Interviewer: The target is a phage tail protein from Aurantimonadaceae, possibly just one domain of it.

Target sequence: MSSFMIATFTPPDNPSPGTTETHEPKVIRADFGDGYTQAAPAGLNSDRAEIEATWEILTPPERDQLVAFFTERGGFAPFYYRFPWHAEARKWTVERWSETLVVGSYHRINATFRESFTLAV

Starting minibinder: SQRERLEAFVPEVQRLLVQFVALATQQDDRAFDIAEQILALHRAMGAPAFQRAGDKVERAIRERAPREELFELMKDVMNFSYSVQEALVNQ

Folding the sequences together gives this model.
């Protein structure tokens, strides 16, 4: 039995409101000598969602939980998470994240989620 | 329109939240004024389910609650914001 189960992200709280979901479908374009241009999808899964998620008010334990998860995933390992406005969980990677020490012991974390279509290995 | 109200609601909540966190972190009492604006914005959406959460925030403002209490209450309000958005999308 394979042990390659895709992890589920269980954050201490949902991201703060104002999260932006962006789409940039990939296409192949060809120009012909008479000014004609044709475009087609670049391949399977050519539209990959990207979400900028922010947690504005994290206590140190909450911050540690998020950082530990993102670090363990390493930017390449996919995981499931259902954002509040989505009907069901989707598969994501987090390629980058940043942390700001606000003041005192509270933290702000911003993370970029990119939709993943790869199978976990 | 209801869609226009939703589209204005989300950016305004985010803007106020950023201001609230900055002021409350510094223990600046203007944070209570921002919390009042966040409360008013959510109550203007008219959802009866917000009443209990809103009453807690209102009491905390009136009593000048410590910033830690305000932070936890504000997290609850932010999760309610998602419930408002979900209800409007499903209409």
């Amino acid at each position: 039995m394979s042990s390659f189960m895709i992890a589920t992200f269980t954050p201490p709280d949902n991201p703060s409101p104002g999260t932006t979901e962006t789409h940039e479908p990939k296409v192949i374009r060809a120009d012909f000598g008479d000014g004609y241009t044709q475009a087609a999808p670049a391949g399977l899964n050519s539209d990959r969602a990207e979400i900028e998620a922010t947690w504005e008010i994290l206590t140190p334990p909450e911050r540690d939980q998020l950082v530990a998860f993102f670090t363990e995933r390493g930017g390449f390992a996919p995981f499931y998470y259902r954002f509040p406005w989505h009907a069901e969980a989707r598969k994501w990677t987090v390629e980058r994240w940043s942390e700001t020490l606000v003041v005192g012991s509270y933290h702000r974390i911003n993370a970029t989620f990119r939709e993943s279509f790869t199978l976990a290995v | 329109s209801q869609r226009e109200r939703l589209e204005a609601f989300v950016p305004e909540v985010q803007r106020l939240l950023v201001q609230f966190v900055a002021l409350a972190t510094q223990q600046d009492d203007r944070a209570f004024d921002i919390a009042e604006q966040i409360l008013a914005l959510h109550r203007a959406m008219g959802a009866p389910a917000f009443q209990r959460a809103g009453d807690k925030v209102e009491r905390a403002i009136r009593e000048r609650a410590p910033r830690e209490e305000l932070f936890e209450l504000m997290k609850d309000v932010m999760n309610f914001s998602y419930s408002v958005q979900e209800a409007l999308v499903n209409q």

Designer: All the structures and binding outcomes here are computed predictions, not measurements.

Interviewer: What happens with glutamine in place of the binder's Asn90?

Designer: The mutant scores about level with the parent, the best design so far, which here is the starting one. Neither amide keeps steady contact with the target from this spot in helix 4, so the extra length seems to matter little. Asn90 stays.

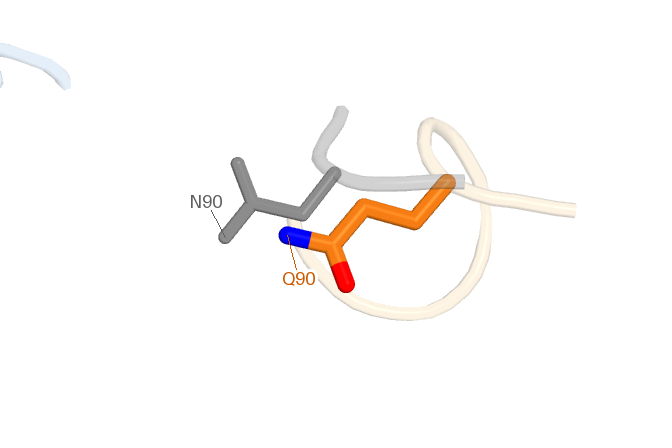
Glutamine in place of Asn90, with the old side chain gray and the new one orange; target residues, blue in these close-ups, are too distant to be drawn. Here and below, any dashes link polar atoms that lie close in one sampled model; the discussion ignores those that don't recur across predictions.

Interviewer: And tyrosine in place of Glu86?

Designer: That scores below the parent and is dropped. Glu86, on helix 4, only grazes the target's Pro84, yet with tyrosine the complex has no reliable predicted arrangement. The ring may be too bulky or the charge may matter, but so faint a contact doesn't explain the loss.

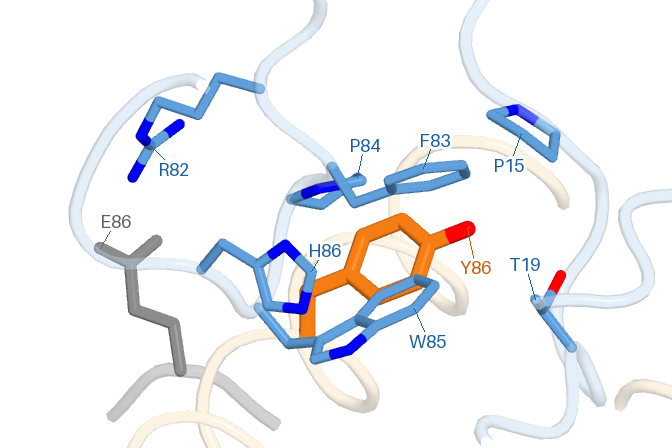
Tyrosine in place of Glu86, overlaid on the parent's pose near target Arg82, Pro84 and Trp85.

Interviewer: How about alanine in place of both Glu72 and Met78?

Designer: The pair scores below the parent, so neither is kept. Both lie on helix 4, where Glu72 sits near the like-charged Glu62 of the target and Met78 rests against its Pro17. The mutant can't be placed with confidence. Losing the methionine's packing could outweigh any relief from repulsion, though the two effects can't be separated.

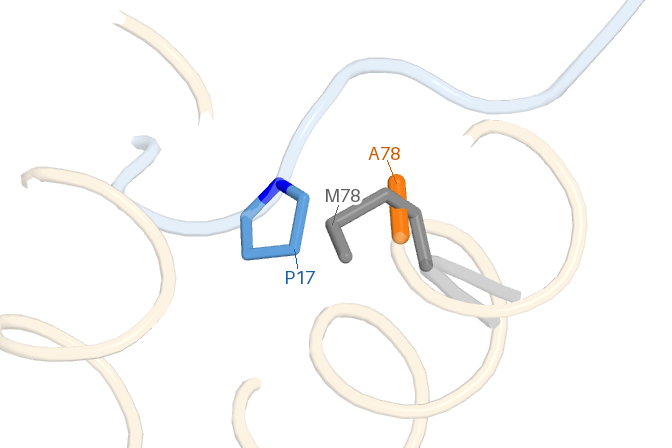
Alanine in place of Met78, overlaid on the parent's pose beside target Pro17.

Interviewer: Suppose there is glutamate in place of Leu17 and asparagine in place of Tyr82?

Designer: This mutant also scores below the parent, and its position on the target is uncertain. Leu17, on helix 1, lies against the target's Glu56, where another acid could be repelled. Tyr82, on helix 4, packs against target Asn14, Pro15, Pro84 and Trp85 and hydrogen-bonds to the backbone of Pro15 and Ser16, a span asparagine is probably too short to cover. Either mutation could be responsible, and both are discarded.

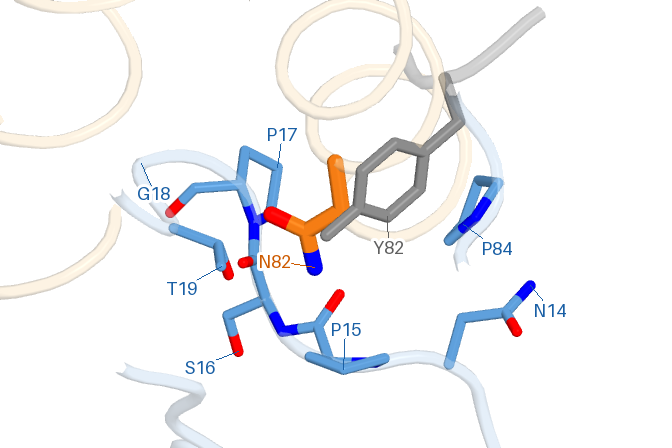
Asparagine in place of Tyr82, overlaid on the parent's pose near target Asn14, Pro15, Ser16 and Pro84.

Interviewer: What does leucine in place of Tyr82 do by itself?

Designer: It scores below the parent, with no dependable binding mode. Leucine is hydrophobic, but has neither a flat ring to lay against the target's prolines nor a hydroxyl for its backbone. Hydrophobicity alone seems insufficient, and the tyrosine stays.

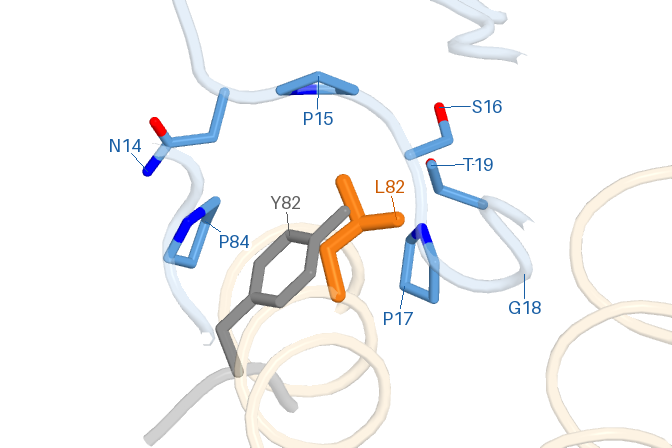
Leucine in place of Tyr82, overlaid on the parent's pose near target Asn14, Pro15, Ser16 and Pro84.

Interviewer: What about alanine in place of the binder's Lys56?

Designer: It scores far above the parent and takes over that role. Position 56 is on helix 3, and neither residue there has a lasting contact with the target. Elsewhere, binder Met78 now reaches target Asn14, Glu86 meets Arg82 and Val89 meets Ala87, while Thr25 loses its packing on Val102. Alanine favors helices and may steady the bundle, but any effect on the interface appears to be indirect.

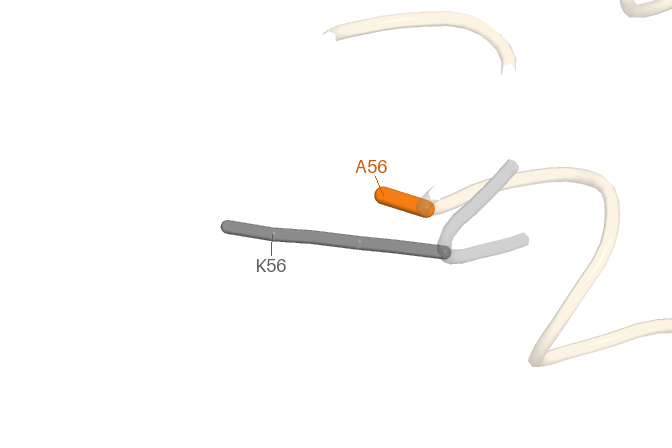
Alanine in place of Lys56, with no target residue near enough to be drawn.

Interviewer: With Ala56 carried forward, how does isoleucine in place of Met78 fare?

Designer: Far below the new parent is where it scores. Met78 lies along the target's loop at Asn14, Ser16 and Pro17, and the mutant has no convincing fit. A long, flexible side chain can probably follow that loop in a way that branched isoleucine, or the earlier alanine, cannot. Methionine is retained.

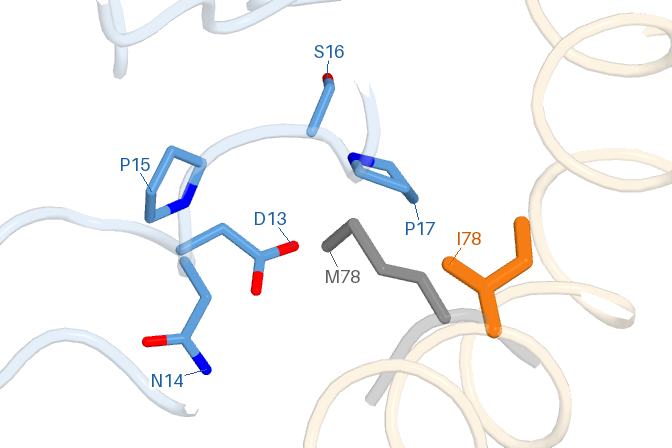
Isoleucine in place of Met78, overlaid on the parent's pose along target Asn14, Ser16 and Pro17.

Interviewer: And phenylalanine in place of Tyr82?

Designer: The mutant scores far below the parent and is set aside. In this parent, Tyr82 packs against target Asn14 and Pro84 and hydrogen-bonds to the backbone of Pro15. Phenylalanine lacks only the hydroxyl, yet the predicted complex becomes unreliable. That suggests the hydrogen bond is an anchor, which fits the leucine result too.

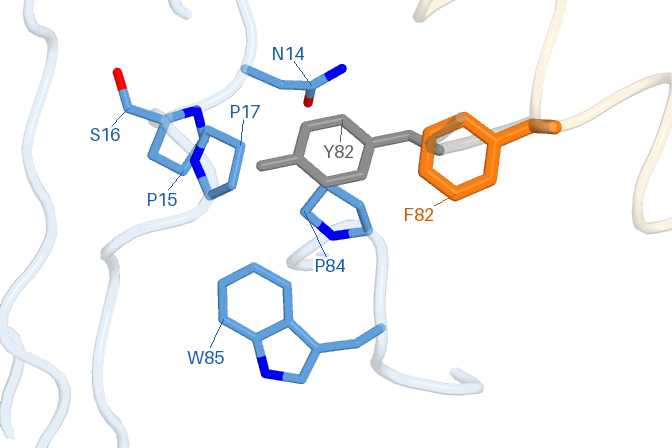
Phenylalanine in place of Tyr82, overlaid on the parent's pose near target Asn14, Pro15 and Pro84.

Interviewer: What comes of isoleucine in place of Thr25?

Designer: It scores above the parent and is carried forward. From helix 1, threonine only brushes the target's Ile57, Val102 and Val103, whereas isoleucine packs against them. A larger, nonpolar side chain plausibly suits this hydrophobic patch better than a hydroxyl does. The gain comes even though binder Met74 loses touch with target Ile57.

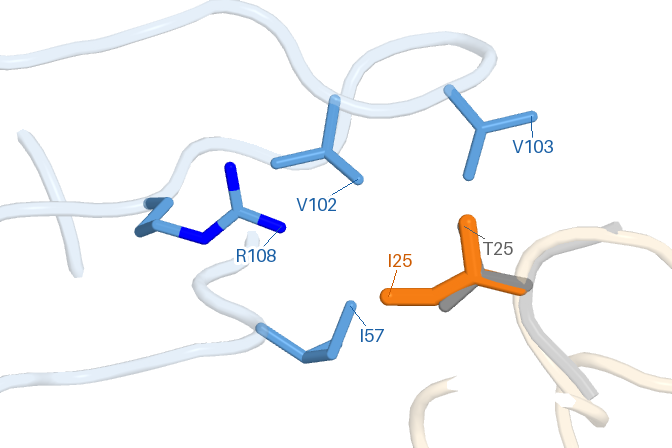
Isoleucine in place of Thr25, beside target Ile57, Val102 and Val103.

Interviewer: On that parent, what about phenylalanine in place of Gln85?

Designer: This one scores far below it. Gln85, on helix 4, lies against the target's Trp85. One might expect two rings to stack, but phenylalanine makes no steady contact. Binder Val89 also comes away from target Trp85 and Ala87, and Lys75 stops packing on Ile57. The rigid ring may disturb how the helix sits, so glutamine remains.

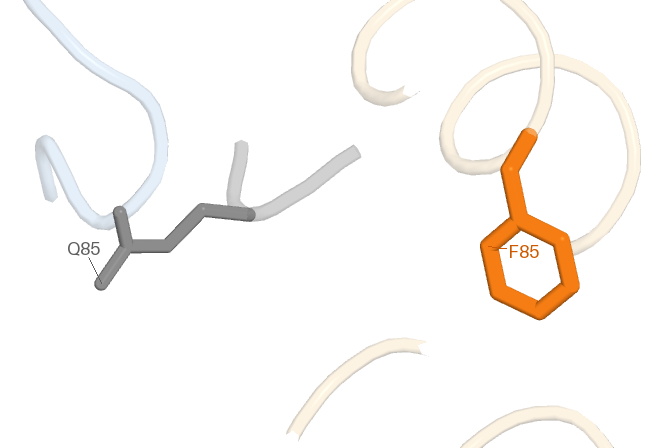
Phenylalanine in place of Gln85, with the parent overlaid on the mutant's pose and no target residue close enough to be drawn.

Interviewer: How does valine in place of Leu17 compare?

Designer: The two score about the same, and the parent stands. Leu17 now rests on the target's Pro17, which the shorter valine doesn't hold. Binder Tyr82 picks up that proline and Lys75 reaches target Asp13. Against that, Met78 leaves target Ser16, Val89 leaves Trp85, and Glu72 nears the like-charged Glu62. These shifts may cancel, and the leucine's contact looks dispensable.

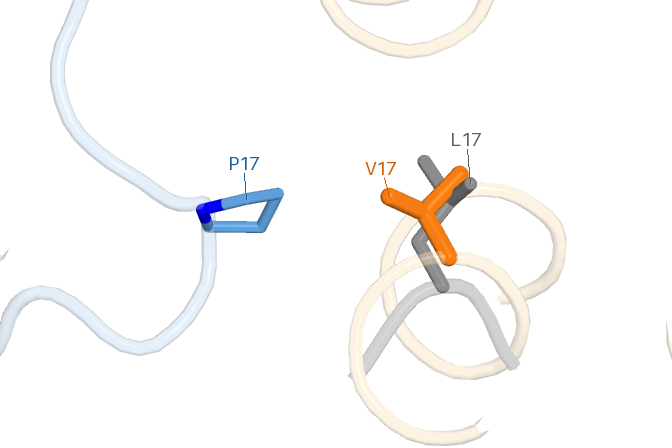
Valine in place of Leu17, beside target Pro17.

Interviewer: What is the effect of glutamine in place of Arg67?

Designer: It scores far below the parent and isn't adopted. Arg67, on helix 4, packs against the target's Val103, and with glutamine no clear docking emerges. Arginine's long hydrocarbon stem can cover a nonpolar residue, and glutamine may fall short.

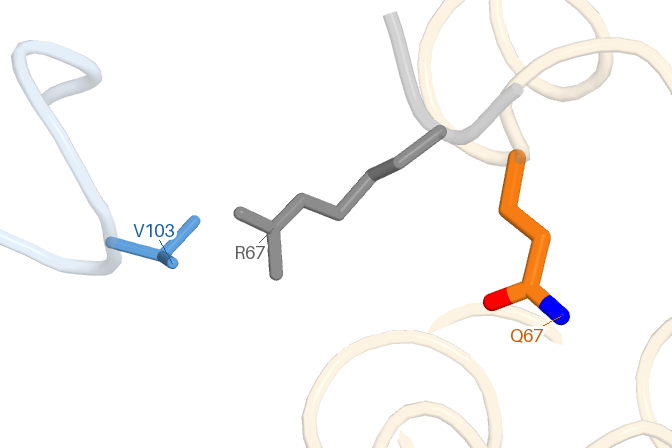
Glutamine in place of Arg67, overlaid on the parent's pose beside target Val103.

Interviewer: And alanine in place of Arg67?

Designer: Alanine likewise scores far below the parent. It has no stable contact, and the binder shifts. On helix 1, Gln14, Leu17 and Val18 all leave the target's Pro17, with Gln14 moving to target Glu56 and Val18 to Val102 and Val103. Both mutants suggest that arginine helps position the binder, whether through its length or its charge, so it stays.

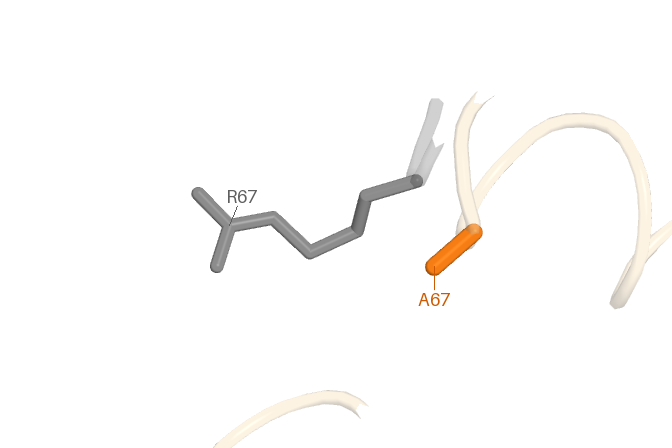
Alanine in place of Arg67, with the parent overlaid on the mutant's pose and no target residue close enough to be drawn.

Interviewer: What happens with leucine in place of Phe71?

Designer: The mutant scores far below the parent, which is unchanged. Phe71 extends from helix 4 onto the target's Ile57, Val103 and Tyr106. With leucine, the binder's placement is doubtful, probably because the smaller side chain can't span the patch as a broad ring does.

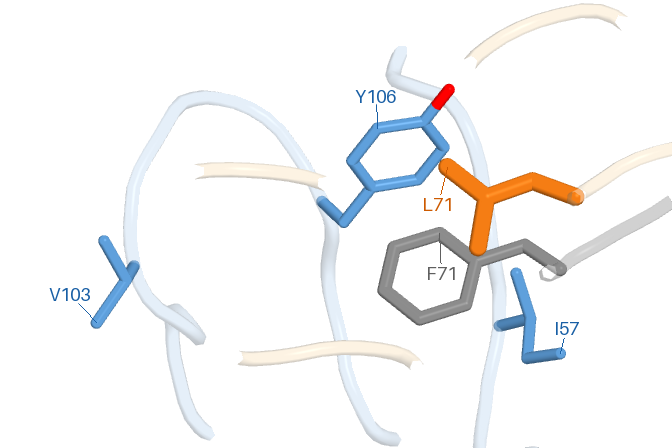
Leucine in place of Phe71, near target Ile57, Val103 and Tyr106.

Interviewer: How about histidine in place of both Val21 and Tyr82?

Designer: Together they score far below the parent, with no trustworthy pose, and neither is kept. Val21, on helix 1, packs against the target's Ile57, where a larger polar ring may fit poorly. At binder position 82, histidine can hydrogen-bond but lacks tyrosine's reach toward target Pro15. The loss can't be assigned to either alone.

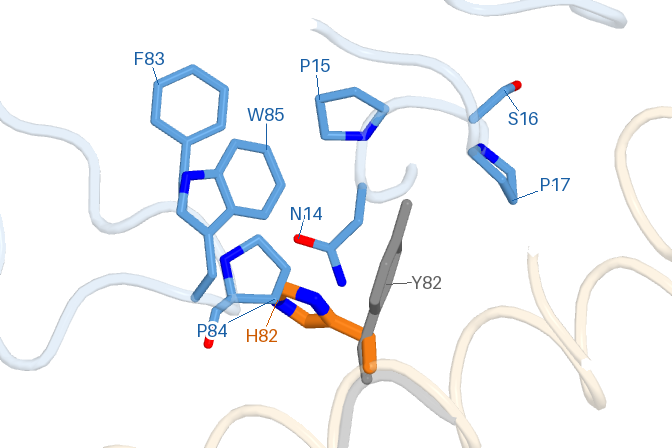
Histidine in place of Tyr82, overlaid on the parent's pose near target Asn14, Pro15 and Pro84.

Interviewer: And tyrosine in place of Met74, with glutamine in place of Asn90?

Designer: That combination scores above the parent, and both mutations are kept. Met74, on helix 4, has no steady contact, while Tyr74 packs on the target's Ile57 and hydrogen-bonds to its Ser16, using both ring and hydroxyl. Asn90 barely reaches target Ala87, whereas the longer Gln90 hydrogen-bonds to its backbone. Binder Met78 gives up its contact with target Asn14. Gln90 alone made no real difference earlier, which hints at the tyrosine, but that was a different parent, so the credit stays with the pair.

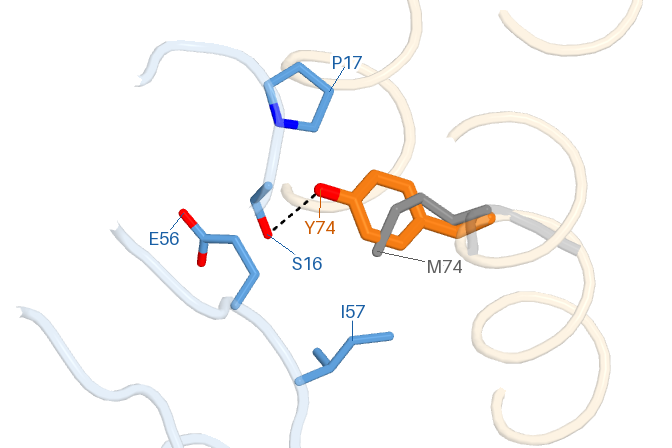
Tyrosine in place of Met74, near target Ser16, Pro17, Glu56 and Ile57.

Interviewer: Which design is best overall?

Designer: That one, carrying Ile25, Ala56, Tyr74 and Gln90. It scores far above the starting design, and its interface is predicted with confidence.

Final sequence: SQRERLEAFVPEVQRLLVQFVALAIQQDDRAFDIAEQILALHRAMGAPAFQRAGDAVERAIRERAPREELFELYKDVMNFSYSVQEALVQQ

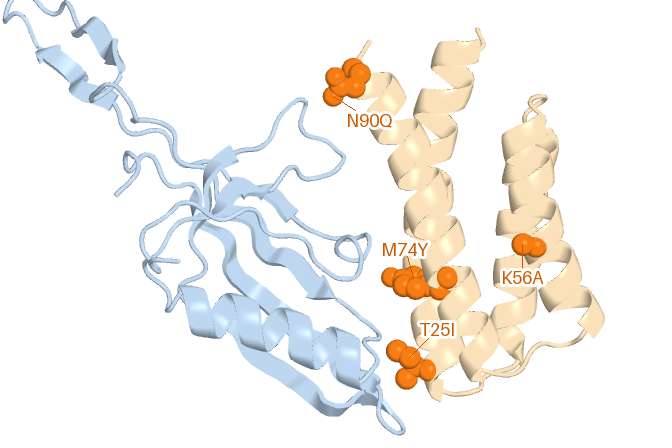
The whole final complex, with the target pale blue, the binder pale orange and the side chains that differ from the start as orange spheres.

Interviewer: So what does this target want from a binder?

Designer: The predictions favor nonpolar cover from helices 1 and 4 over the target's Ile57, Val102, Val103 and Tyr106. In the binder, that means a broad aromatic ring at 71, isoleucine over threonine at 25, and arginine at 67, supported by Val21.

Along the target's loop from Asp13 to Pro17, they favor a flexible methionine at binder position 78 and tyrosine, with its hydroxyl, at 82. Tyr74 links that loop to target Ile57, though its benefit is seen only alongside Gln90.

The modelled interface also has polar anchors. Binder Lys75 bonds to the backbone of target Ile57 and forms a salt bridge with Glu62, Asn79 hydrogen-bonds to target Asp13 and Asn14, and Glu86 pairs with target Arg82. Away from the interface, alanine is favored over lysine at binder position 56, and position 17 tolerates valine.

The changes to avoid, on these predictions, are shortening the binder's Arg67 or Phe71, putting a branched residue in place of Met78, replacing Tyr82 even with phenylalanine, and putting aromatic rings in place of Gln85 or Glu86.